Engineer: The target is a winged helix-turn-helix domain-containing protein from an unclassified Arthrobacter: MNRTRTRILRVLLLEGPATCPELSSKLLLSLSATRRHLNLMASVGLIECVPARRFRASPEKVRGEAEAISAAYLGGVMPPVCPVTTE

The starting design is a 72-residue minibinder: HLSKKKRRRLKRMLREILIKYGEGFTEEDKEEFKSMSLNALFQLTIKVAKTNKENAIEIIVGLANVIIEILQ

Co-folded model of the target and the binder:
Amino acid sequence: MNRTRTRILRVLLLEGPATCPELSSKLLLSLSATRRHLNLMASVGLIECVPARRFRASPEKVRGEAEAISAAYLGGVMPPVCPVTTE
Amino acid sequence: HLSKKKRRRLKRMLREILIKYGEGFTEEDKEEFKSMSLNALFQLTIKVAKTNKENAIEIIVGLANVIIEILQ
Repeated sequence: MNRTRTRILRVLLLEGPATCPELSSKLLLSLSATRRHLNLMASVGLIECVPARRFRASPEKVRGEAEAISAAYLGGVMPPVCPVTTE
Repeated sequence: HLSKKKRRRLKRMLREILIKYGEGFTEEDKEEFKSMSLNALFQLTIKVAKTNKENAIEIIVGLANVIIEILQ
């Protein structure tokens, strides 16, 4: 699990949209390392670029990507299998 | 698409998320995680991410890392 990527993503989820320089400064990362991680996450659809060169993360996009990957790569879902009912 | 080594690593990552940040799992549930398929663990983690408000951010971060690992 990549610790730098985790730190960036957590900031975006908890604190809202931020620019690459803001994240680099806050997390004490180089600009180039920060940009590589942001570009990776954006390329797979986990974050998005928004106005003013900011990046935004949302739990809904992460869950939506997870559902799409399950359907496309993991052989589909068996809907009757639900190990926990919490409602 | 996924090698046996990668499947084993992804299962381990998902089990760690569920054990560390899941709530209401008994020791019997945690033992059951060991025999669950990758897709079953993935779907359970997605469901827990929707319902567990206290640890939602950490579960989402973990899930995002699993997603990236699958796509690389």

Where do they meet?

Analyst: Binder helix 4 lies across a largely nonpolar patch including target L9, L13, L46, V62 and I69, with R5, R10 and R63 nearby. Binder helix 3 covers target A66, E67, S70 and L74. All structures and binding effects here are computed, not measured in a laboratory.

Engineer: Each step edits the parent, the best binder so far. What does F25L/A64E do?

Analyst: Its predicted effect is strongly negative. Binder A64, on helix 4, rests against target L46. Glutamate also reaches R5 and L9 but forms no salt bridge, so it probably buries an uncompensated charge. Loop position 25 has no lasting target contact either way.

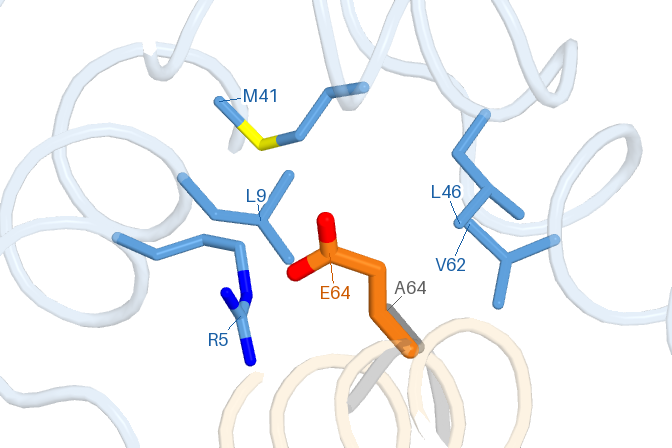
A64E beside target R5, L9 and L46, with the old side chain gray, the new one orange and target residues blue. Dashes in these pictures mark polar contacts in a single prediction; some don't hold up in repeat predictions, and the text doesn't count them.

Engineer: And F42I/V61L/I68M?

Analyst: The prediction is neutral, so the parent stays. On helix 4, leucine 61 adds target R10 and L13, and methionine 68 adds M41 and V44. On helix 3, isoleucine 42 keeps only target A66, while binder N65 loses its hydrogen bond to target R5. Gains and losses may cancel.

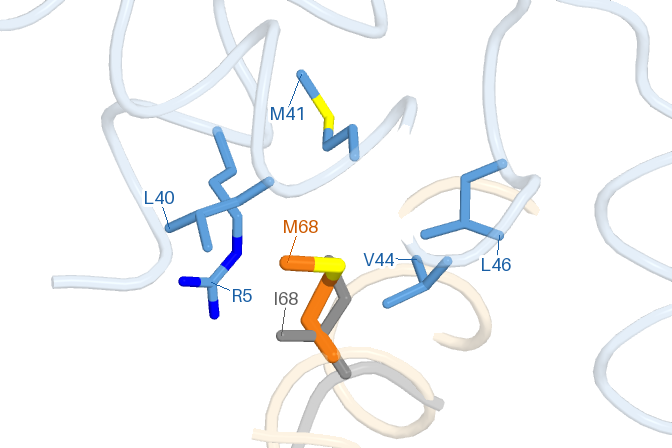
I68M with target R5, L40, M41, V44 and L46.

Engineer: What about M13F/I60Y/I68V?

Analyst: The predicted effect is negative. Phenylalanine 13, on helix 1, finds target M1, and tyrosine 60 hydrogen-bonds to target R63. However, the shorter valine 68 loses target L46, and binder K50 ends up near the like-charged R63. Either could outweigh the additions.

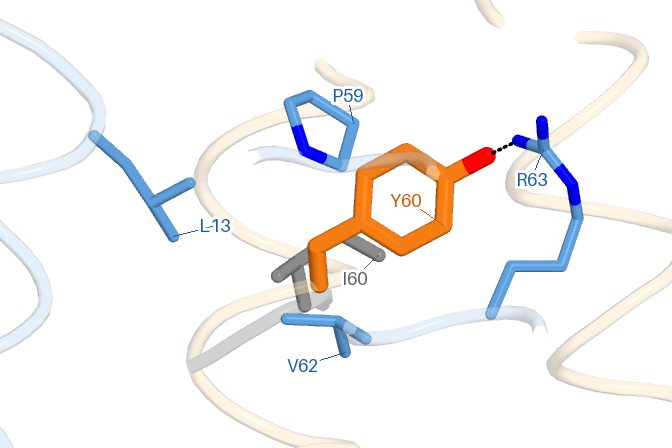
I60Y with target P59, V62 and R63.

Engineer: How does G62M/A64F/L71S fare?

Analyst: The effect is predicted to be strongly negative, with no reliable placement of the binder. In the parent, G62 grazes target M1, A64 meets L46, and L71 covers V44, I69 and Y73. Crowding at the small residues or lost nonpolar cover at 71 could be responsible.

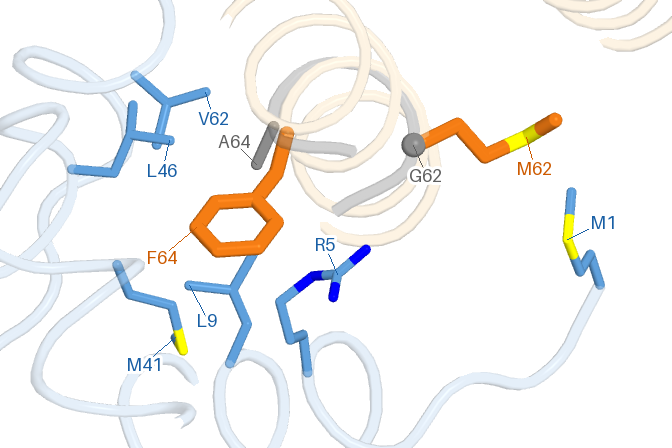
A64F and G62M with target M1, R5, L9 and L46.

Engineer: What comes of L44M/K50E/I57S?

Analyst: A large negative effect is predicted. Binder K50 pairs with target E67, so glutamate turns attraction into likely repulsion. Binder I57 sits against target L13 and L14, whereas serine only brushes L14. Position 44 stays off the interface, and binder N65 loses its bond to target R5.

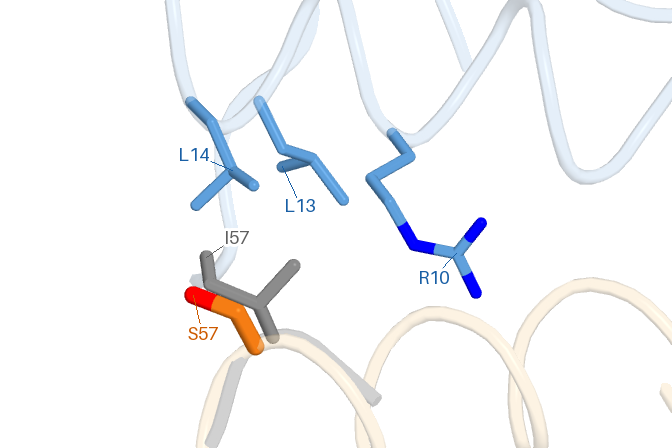
I57S with target R10, L13 and L14.

Engineer: And K47W/K50Q/I57L?

Analyst: Negative, in the prediction. Leucine 57 retains both target leucines, and tryptophan 47 merely skims target T85. Glutamine 50 still touches target R63 but cannot form the salt bridge to E67, which is the clearest loss, though not a proven cause.

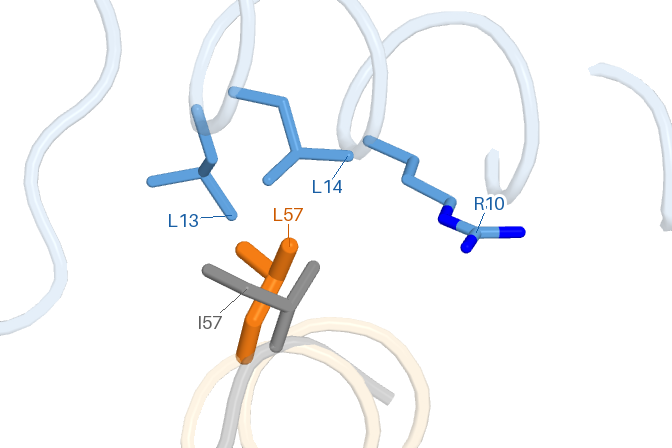
I57L with target R10, L13 and L14.

Engineer: What does I60Y/N65S give?

Analyst: It gives a negative predicted effect. Tyrosine again bonds to target R63, and binder K50 again sits near that positive charge. Serine 65 keeps target M1 but loses asparagine's hydrogen bonds to R5 and T6, perhaps because it is shorter.

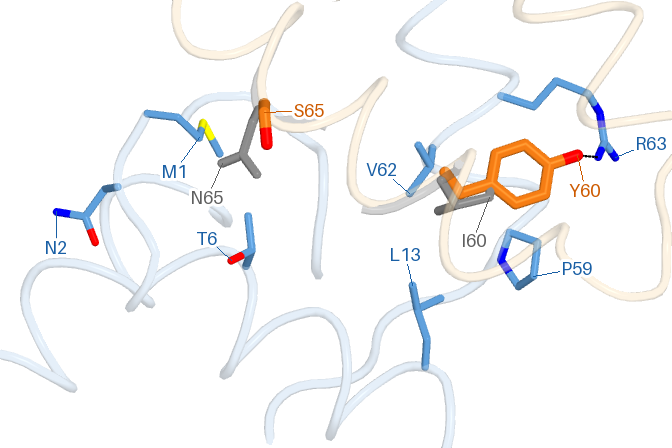
I60Y and N65S with target M1, T6, P59 and R63.

Engineer: How about H1Q/V61T/I67V?

Analyst: The predicted effect is sharply negative. Glutamine 1 gives up a faint touch on target Y73, and valine 67 loses target E65. Threonine 61 keeps target T6 and L9, though its hydroxyl may suit that leucine poorly. These modest changes don't readily explain so large a drop.

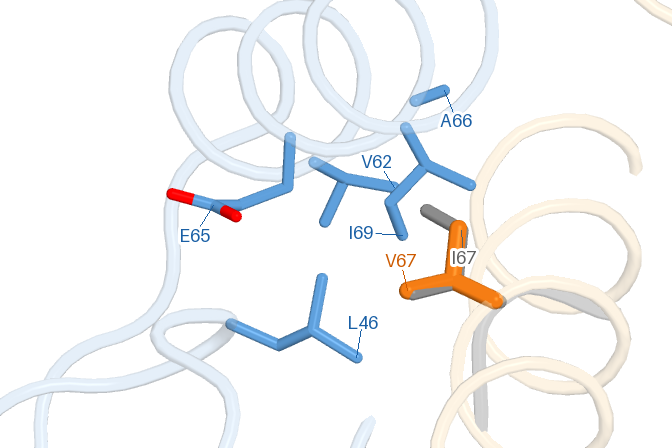
I67V with target L46, E65, A66 and I69.

Engineer: What happens with A56E/V61I?

Analyst: The predicted effect is positive, and this becomes the parent. Binder A56, on helix 4, had no stable partner; glutamate lies against target P59 and forms a salt bridge with R63. Isoleucine 61 extends from target T6 and L9 to R10 and L13. Charge pairing and fuller packing may both help.

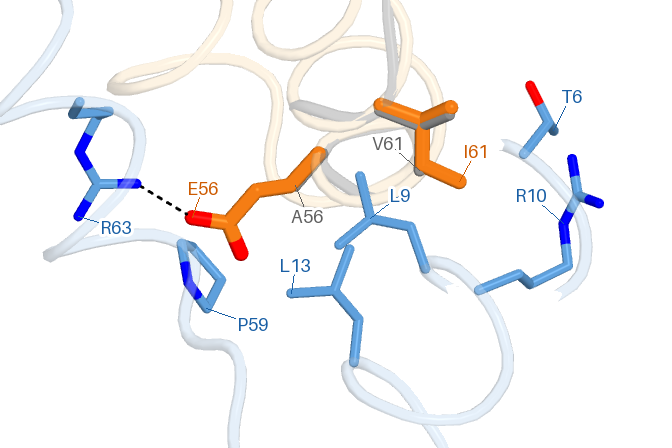
V61I and A56E with target L9, R10, L13, P59 and R63.

Engineer: And E56S/I61V/I68L?

Analyst: That has a negative predicted effect. Serine 56 lets go of target P59 and R63, and valine 61 retreats from R10 and L13, undoing the previous gains. Leucine 68 also trades target L40 for V44, with no separate verdict possible.

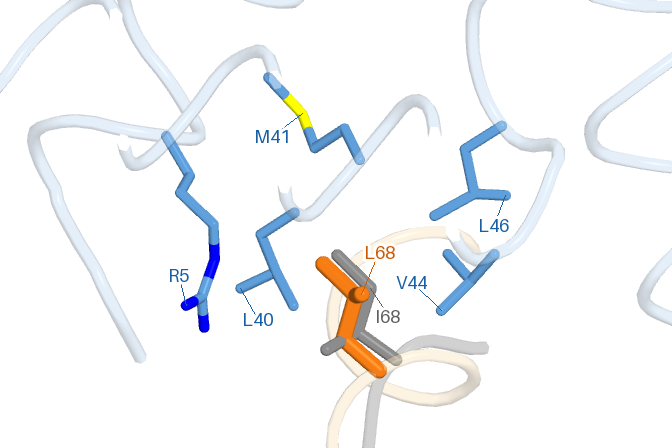
I68L with target R5, L40, V44 and L46.

Engineer: What of E56D/L63M/I68T?

Analyst: The effect comes out negative in the prediction. Aspartate 56 keeps the bridge to target R63 but misses P59, and methionine 63 makes only glancing contact. Threonine 68 and binder A64 both lose target L46. A new bridge from binder E69 to target R5 apparently cannot compensate.

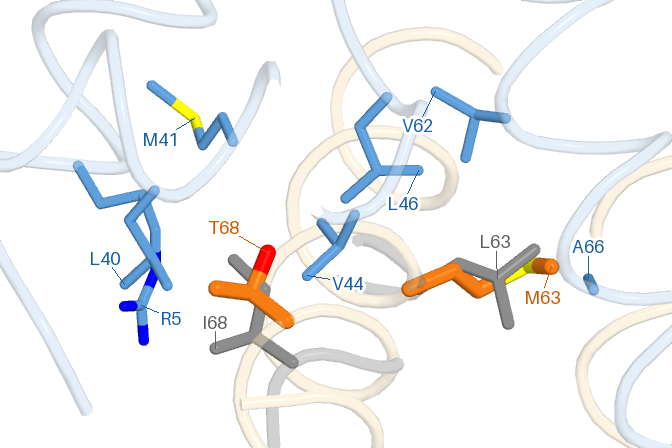
I68T and L63M with target R5, L40, L46, V62 and A66.

Engineer: How does E56R/I60M/I67V turn out?

Analyst: Its predicted effect is heavily negative, and no dependable complex emerges. Arginine would put a positive charge where binder E56 pairs with target R63. The other edits alter isoleucines that cover target V62 and I69, but without a pose these explanations remain guesses.

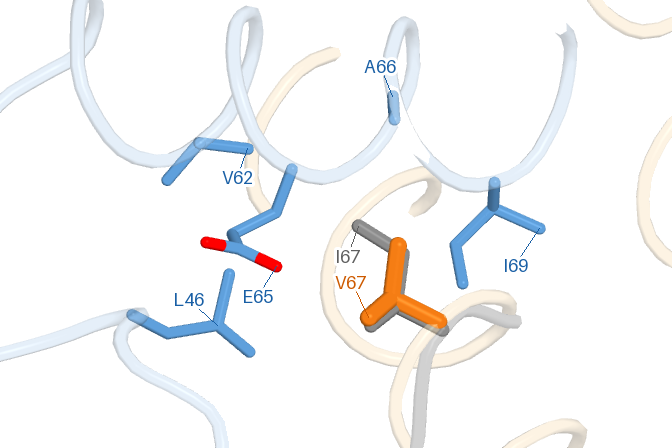
I67V with target L46, E65, A66 and I69.

Engineer: And L38Q/I46R/E56Y?

Analyst: A negative effect is predicted. On helix 3, glutamine 38 abandons target L74. Arginine 46 gives up packing on target A66 and bridges to E67, while binder K50 loses that bridge. Tyrosine 56 keeps target P59 but offers R63 only a hydrogen bond, plausibly a poorer match than a negative charge.

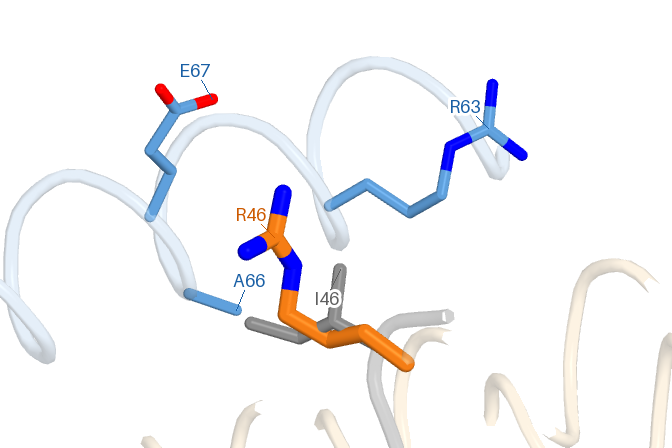
I46R with target R63, A66 and E67.

Engineer: What does L63F/A64G/N65S do?

Analyst: The predicted effect is negative by a wide margin. Phenylalanine 63 gains target A66, but glycine 64 hardly reaches L46 and may loosen the helix. Serine 65 bonds to target T6 but not R5. Binder E56 and I60 also slip from target P59 and L13, respectively.

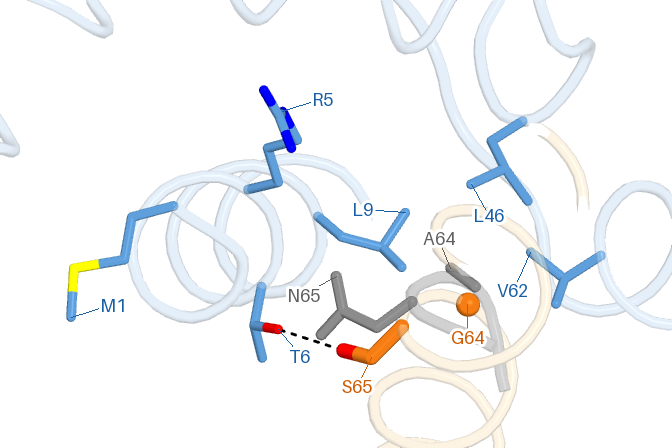
N65S and A64G with target R5, T6, L9 and L46.

Engineer: What about F42M/K53P/L71K?

Analyst: A positive effect is predicted, making this the parent. Lysine 71 keeps leucine's packing on target V44 and I69, while adding a hydrogen bond to the V44 backbone and a salt bridge to E65. Its long chain and charged tip seem suited to that mixed surface. Methionine 42 keeps only target A66 and L74, and loop proline 53 stays off the interface. Target E67 swaps its bridge with binder K50 for a hydrogen bond with Q43. No edit can be credited alone.

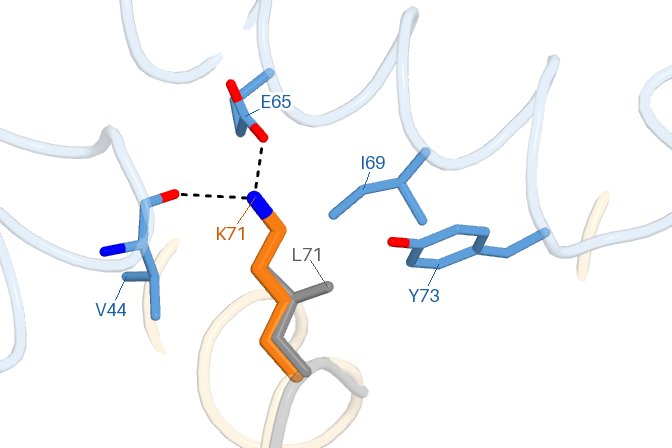
L71K with target V44, E65 and I69.

Engineer: And F33M/K47H/E54K?

Analyst: The predicted effect is neutral, and the parent stands. These positions, in helix 2, helix 3 and a loop, have no persistent target contact before or after, which fits the result.

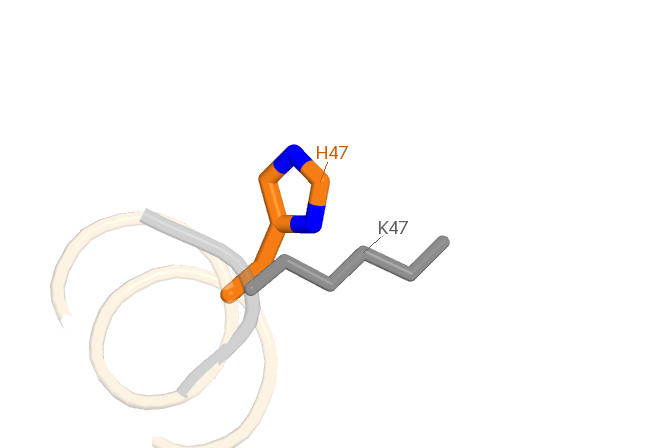
K47H, with no target residue close enough to be drawn.

Engineer: Which design is best overall?

Analyst: The one carrying F42M/K53P/A56E/V61I/L71K. It is predicted to be far better than the start, with a confidently modelled interface: HLSKKKRRRLKRMLREILIKYGEGFTEEDKEEFKSMSLNALMQLTIKVAKTNPENEIEIIIGLANVIIEIKQ

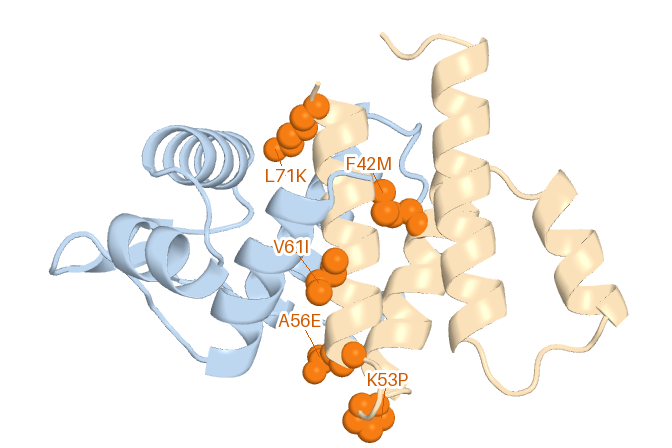
The final complex, with the target pale blue, the binder pale orange and side chains that differ from the start as orange spheres.

Engineer: So what does this target want from a binder?

Analyst: The predictions favor a nonpolar face on binder helix 4: I57, I60 and I61 around target L13, and I67 and I68 around target L46, with a small alanine at 64. On helix 3, binder L38, M42 and I46 cover target A66 and L74.

Around that core, they favor matched polar partners: binder E56 for target R63, K71 for target E65 and the V44 backbone, N65 for target T6, and N39 and Q43 for target S70.

They disfavor designs with charge, bulk or glycine at binder 64, smaller or polar replacements for the core isoleucines, or like charges facing target R63 and E67. Every step combines edits, so these single-position preferences are inferences.